The target is the ferredoxin-type protein NapF from Vibrionaceae.

Target sequence: MFDRSRRRLLTRRSKPEQQRLPWMVNDDIFTDGCTRCGKCAAACETQIIIHGDGGFPEVDFKRGECTFCYRCADVCPEPLFHPQTTPAWAMVAEIGEGCLAYQHVECRSCGDMCETQAIRFRLQPGGVAQPELEATNCTGCGACVSVCPTSAITVVNPKNKES

Starting minibinder: DHELKKDARILIKNVNIAIKKLEAKKKHVKAILKIFKIGEKIKNKYPNEIGVQVLGIFLDKFKKHFKHFTKRFLKKKLKITLRHLEKIL

Predicted starting complex, target first:
């Protein structure tokens, strides 16, 4: 085992952990090891991986959804990803205040796209049905993001709220 | 409005044409560009209709990235377009 602790001394412990890609190791290790080669973006079957800040890859759900195919991890020449048998990530959808249903305008687009039924619409007597999110059913796939007319949905790391 | 519903049915027909081309593995880009053109005309003709405003915002975002979408995702976006048009009817 070689000395990898020197790179950790350069990182801030209070820094929120960024989940750039499914199955990735923690961000400190990822940014230390990533060569920015672009192979993960080229391999992505839904073409949602972009060059983010600092040239590091990240998922952009405006471009589409993650199908959890593991191809980004398979093509990476560095040991930066957990095995496919582990959970992909803890990311969950979050429906923000811009939601048309919250403003009493009929819209069910996010529920129509949600295959795990993490987003369901509760009927309201005399009103517009309201979205409910069951985080335990959400895979963080992002299919709901690009179909939201007001861009009210983000996919977030719930750990960032506790630190 | 009867005129708006007539225009919406025309757009629905064009959306269904694009879906059929995707399912048949035929060239689809021109059909999708036509959807954006018709949608823009509807947005300009009925600017105060809330269903048209929602449709317009959705189609504007769809247009920005559609050439990068997979055929599977294009089909999903077209089906959501139909859902917005059905709300206008």

All structures and outcomes here are computed predictions, and none has been checked by experiment.

The first mutant was Val54→Leu, in the binder's helix 3, where valine rested against the target's Leu100 and Pro149. Honestly, it looked like a step backward for predicted binding. The mutant could not be placed reliably on the target, perhaps because the longer leucine crowded a snug hydrophobic spot. The starting design stayed the incumbent.

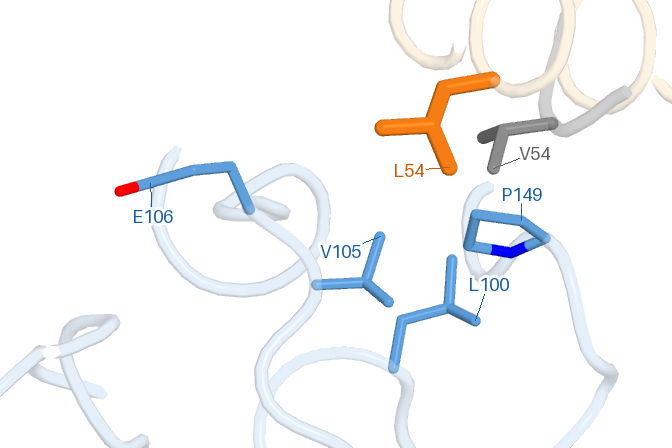
Val54→Leu, with the old side chain gray, the new one orange, and target residues Leu100, Val105, Glu106 and Pro149 blue. Only one of the repeated predictions is pictured each time, with dashes for its possible hydrogen bonds; the description keeps to bonds found in a majority of the models.

Lys61→Tyr, also in helix 3, replaced a lysine that hydrogen-bonded to the target's Ser151 and the backbone of Pro149. The call here was that predicted binding went down. No dependable bound structure emerged, but a rigid ring probably could not reproduce the bonds made by a flexible lysine.

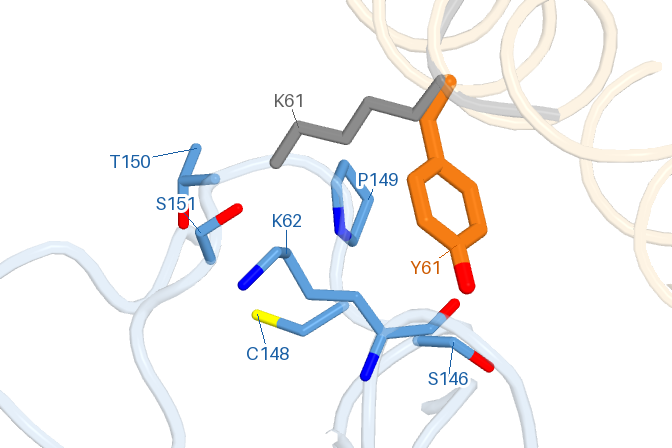
Lys61→Tyr overlaid on the earlier design's pose, near target Cys148, Pro149, Thr150 and Ser151.

Lys61→Gln changed the same partner of target Pro149 and Ser151. What it did to this binder was lower the modelled affinity. Its placement was also uncertain. Since glutamine is flexible and polar, the two results together suggested that lysine's reach or positive charge mattered.

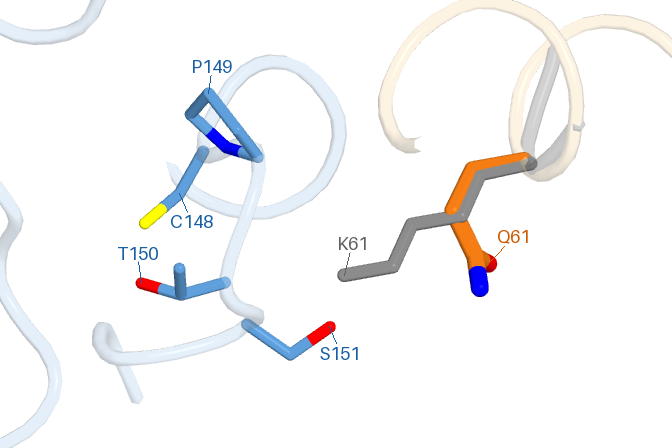
Lys61→Gln overlaid on the earlier design's pose, with target Cys148, Pro149, Thr150 and Ser151.

Gly51→Tyr put a side chain at a helix 3 position that had no consistent contact with the target. This edit was expected to improve binding greatly, and the mutant became the incumbent. The tyrosine lay against target Val105 and Glu106 and hydrogen-bonded to the Glu106 backbone. Those contacts may have helped, as may simply removing a flexible glycine from a helix.

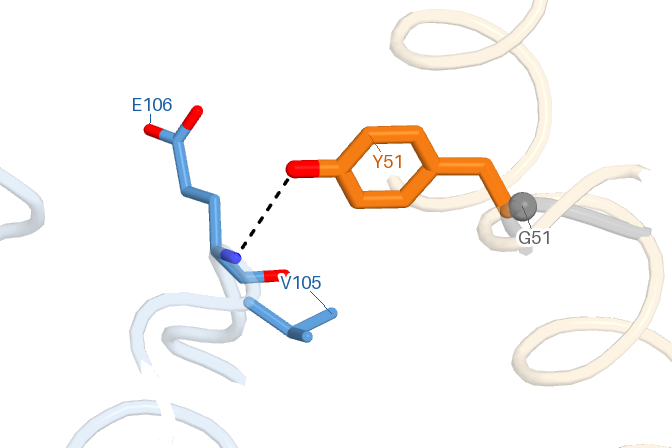
Gly51→Tyr beside target Val105 and Glu106.

Ile57→Leu swapped isomers at a helix 3 position touching target Pro149. Honestly, this looked like a big improvement in predicted binding, and it was carried forward. Leucine still touched Pro149, while the binder's Lys61 settled against target Thr150 and Ser151 and lost its bond to the Pro149 backbone. Leucine lacks isoleucine's branch next to the backbone, so it may have suited the helix better.

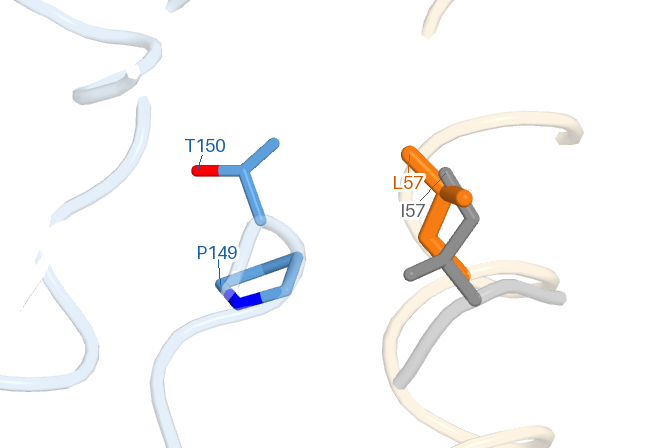
Ile57→Leu beside target Pro149 and Thr150.

Phe69→Tyr added a hydroxyl to a binder loop residue that leaned on target Arg63 and Gly64. The call was flat for computed binding, so the incumbent stayed. Tyrosine kept only the Arg63 contact, and its hydroxyl apparently found nothing useful to do.

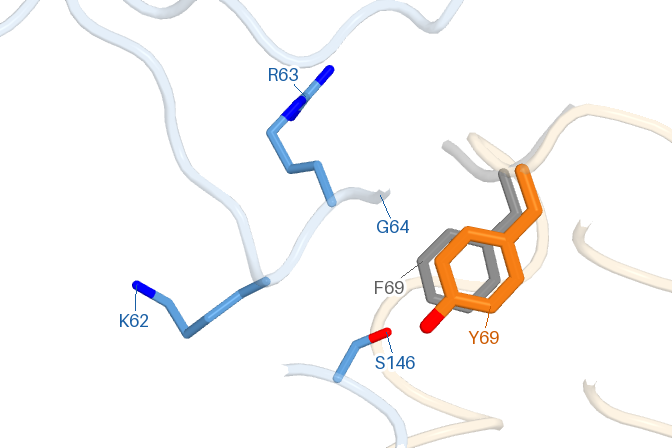
Phe69→Tyr with target Lys62, Arg63, Gly64 and Ser146.

Ile80→Tyr changed a helix 4 residue that sat against target Asp112. Its effect on this binder was to lower predicted affinity sharply, and isoleucine was retained. There was no trustworthy bound arrangement to inspect, but the large ring plausibly did not fit between helix 4 and the target.

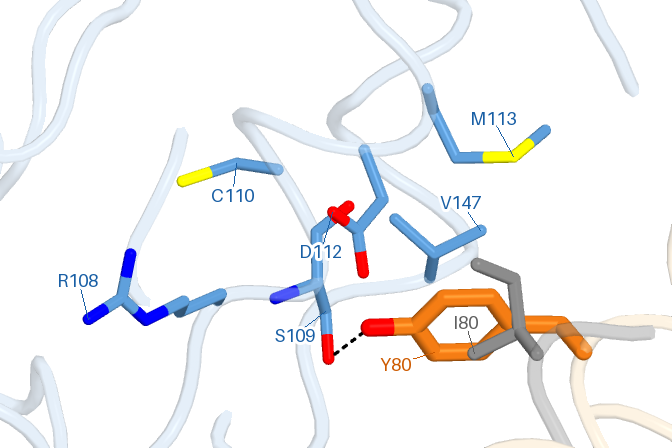
Ile80→Tyr among target Ser109, Asp112, Met113 and Val147.

Lys77→His replaced a helix 4 lysine that touched target Val147 and hydrogen-bonded to both the side chain and backbone of Ser146. The edit was expected to improve binding, and it joined the incumbent. Histidine kept the Val147 contact and the side-chain bond to Ser146. Elsewhere, binder Lys61 traded its packing against target Thr150 and Ser151 for a bond to the Cys148 backbone, and binder Arg83 stopped packing against target Asp112. A compact, mostly neutral ring may have been easier to bury here than a charged lysine.

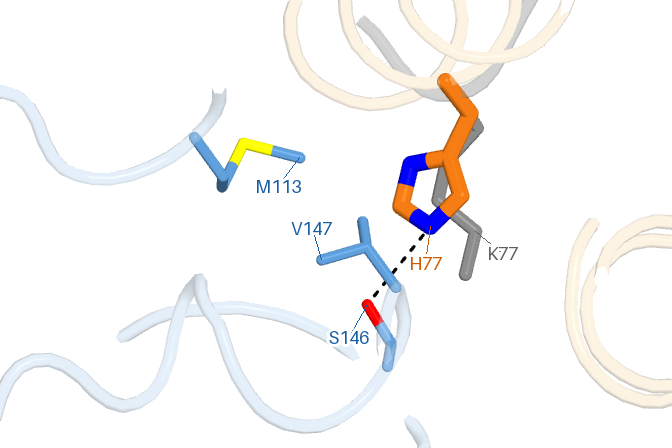
Lys77→His with target Met113, Ser146 and Val147.

Tyr51→Asn replaced the binder tyrosine that touched target Val105 and Glu106 and bonded to the latter's backbone. Honestly, the prediction looked like a wash, and tyrosine stayed. Asparagine made no lasting target contact, while binder Lys87 exchanged its salt bridge with Glu106 for a backbone hydrogen bond. This suggested that the earlier gain at position 51 owed more to losing glycine than to the ring's contacts.

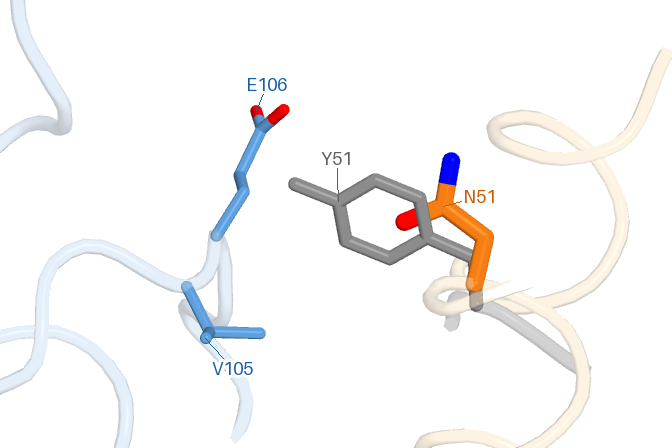
Tyr51→Asn beside target Val105 and Glu106.

Thr70→Ser trimmed a methyl group from a binder loop residue in contact with target Thr46. The call for this one was that modelled binding stayed flat, and the edit was not kept. Serine had no persistent partner, so the Thr46 contact probably contributed little.

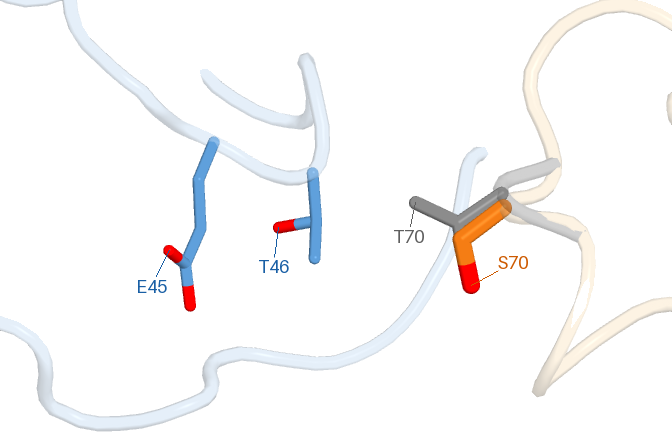
Thr70→Ser near target Glu45 and Thr46.

Tyr51→Phe removed the hydroxyl from the binder ring lying on target Val105 and Glu106. It left this binder's predicted affinity about unchanged, so the incumbent stood. Phenylalanine touched only Glu106 and made no hydrogen bond, which supported the idea that tyrosine's backbone bond was dispensable.

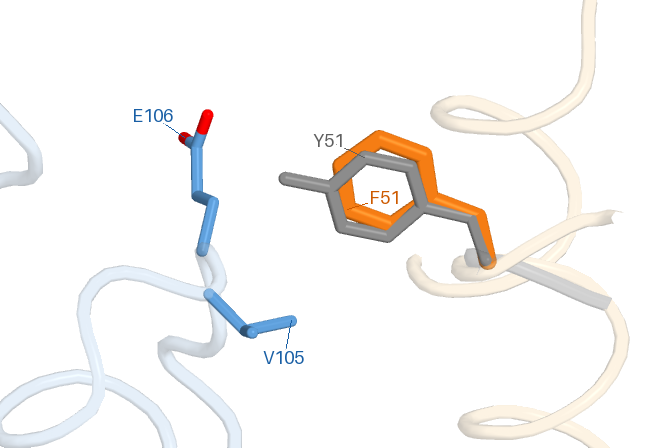
Tyr51→Phe beside target Val105 and Glu106.

Phe73→Met altered a helix 4 residue nestled among target Gly64, Glu65, Met113 and Ala143. It was expected to leave binding much as it was, and it was not adopted. Methionine held on to Glu65 and Met113, while binder Phe69 and Arg83 gained packing against target Ser146 and Asp112, respectively. A flexible hydrophobic chain, with small adjustments around it, seemed able to stand in for the ring.

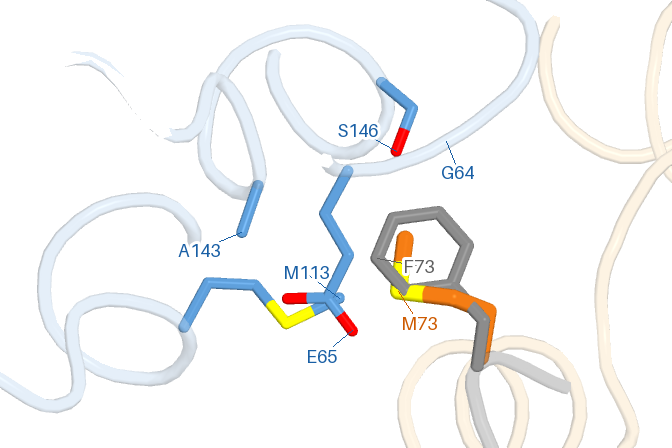
Phe73→Met among target Gly64, Glu65, Met113, Ala143 and Ser146.

Leu57→Trp enlarged the binder side chain resting on target Pro149. Honestly, this mutant looked like a wash for computed binding, and leucine remained. Tryptophan reached both Pro149 and Thr150, and binder Val54 also touched Pro149. Binder Lys61 leaned on target Ser151 but lost its bond to the Cys148 backbone. There appeared to be room for bulk, with no net reward for it.

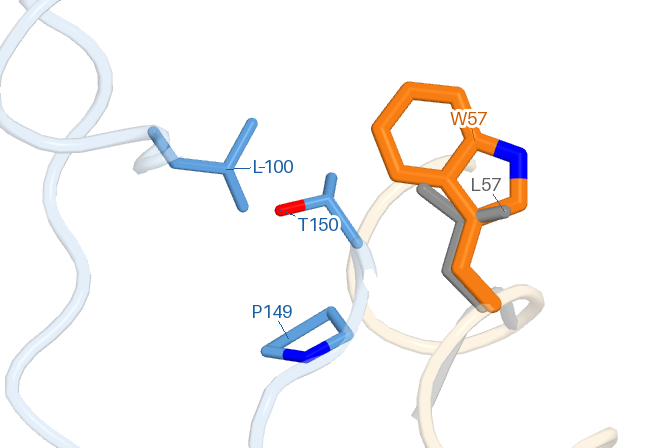
Leu57→Trp with target Leu100, Pro149 and Thr150.

Lys87→Val replaced a helix 4 lysine that lay against target Glu106 and formed a salt bridge with it. The call was no real change in predicted binding, so lysine stayed. Valine still touched Glu106 but could not pair with its charge. Salt bridges exposed to water are often worth little, which may have been the case here.

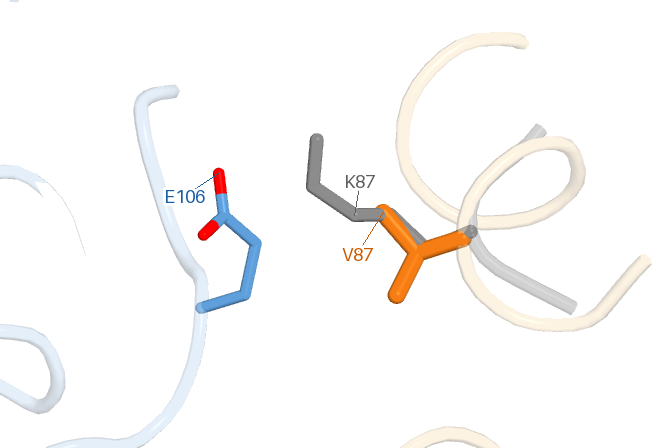
Lys87→Val beside target Glu106.

Leu57→Ala cut the binder side chain on target Pro149 down to a methyl group. This kept modelled affinity about where it was, and the incumbent held. Even alanine touched Pro149. With leucine, tryptophan and alanine all comparable, the earlier gain most likely came from removing isoleucine's branched shape.

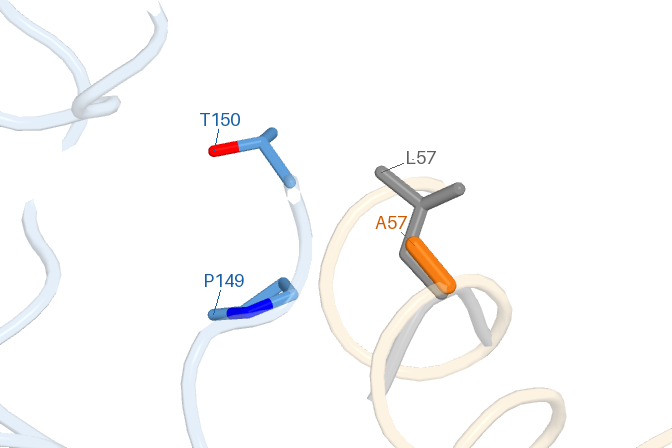
Leu57→Ala beside target Pro149 and Thr150.

Phe69→Tyr came up again, now on the incumbent carrying His77, where the loop phenylalanine touched only target Arg63. It was expected to leave binding as it was, and it was not kept. Tyrosine preserved that contact and binder Phe73 gained one with target Ser146, but the hydroxyl again seemed to add nothing.

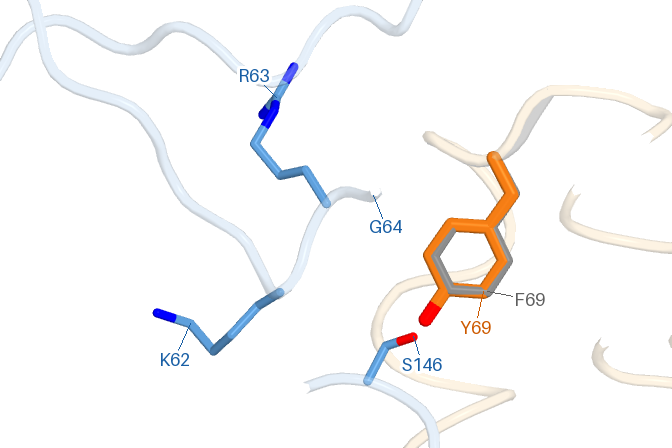
Phe69→Tyr near target Lys62, Arg63, Gly64 and Ser146.

The best design overall carried Gly51→Tyr, Ile57→Leu and Lys77→His. It had a confidently modelled interface and was predicted to bind far better than the start.

Final sequence: DHELKKDARILIKNVNIAIKKLEAKKKHVKAILKIFKIGEKIKNKYPNEIYVQVLGLFLDKFKKHFKHFTKRFLKKHLKITLRHLEKIL

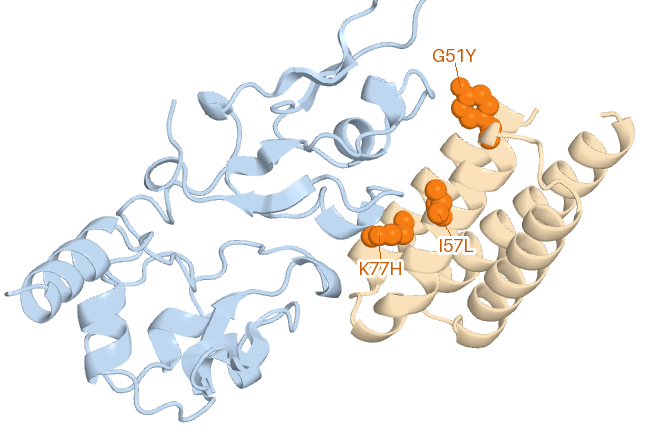
The whole final complex, with the target pale blue, the binder pale orange and the side chains that differ from the start as orange spheres.

For this target, the predictions favored a binder with helix 3 against the target's Leu100, Val105 and Pro149, and helix 4 against Met113, Ser146 and Val147. The binder positions that seemed to carry the interface were 54, 61, 77 and 80. They did best with a small hydrophobic valine at 54, a long, positive lysine at 61 to bond with the target loop around Pro149, a compact hydrogen-bonding histidine at 77, and an aliphatic isoleucine at 80.

Binder positions 51 and 57 mattered mainly for what to avoid, namely glycine at 51 and isoleucine at 57, since all the replacements tried fared alike. Positions 69, 70, 73 and 87 tolerated their edits without benefit. The predictions argued against leucine at 54, tyrosine or glutamine at 61, and especially a bulky tyrosine at 80.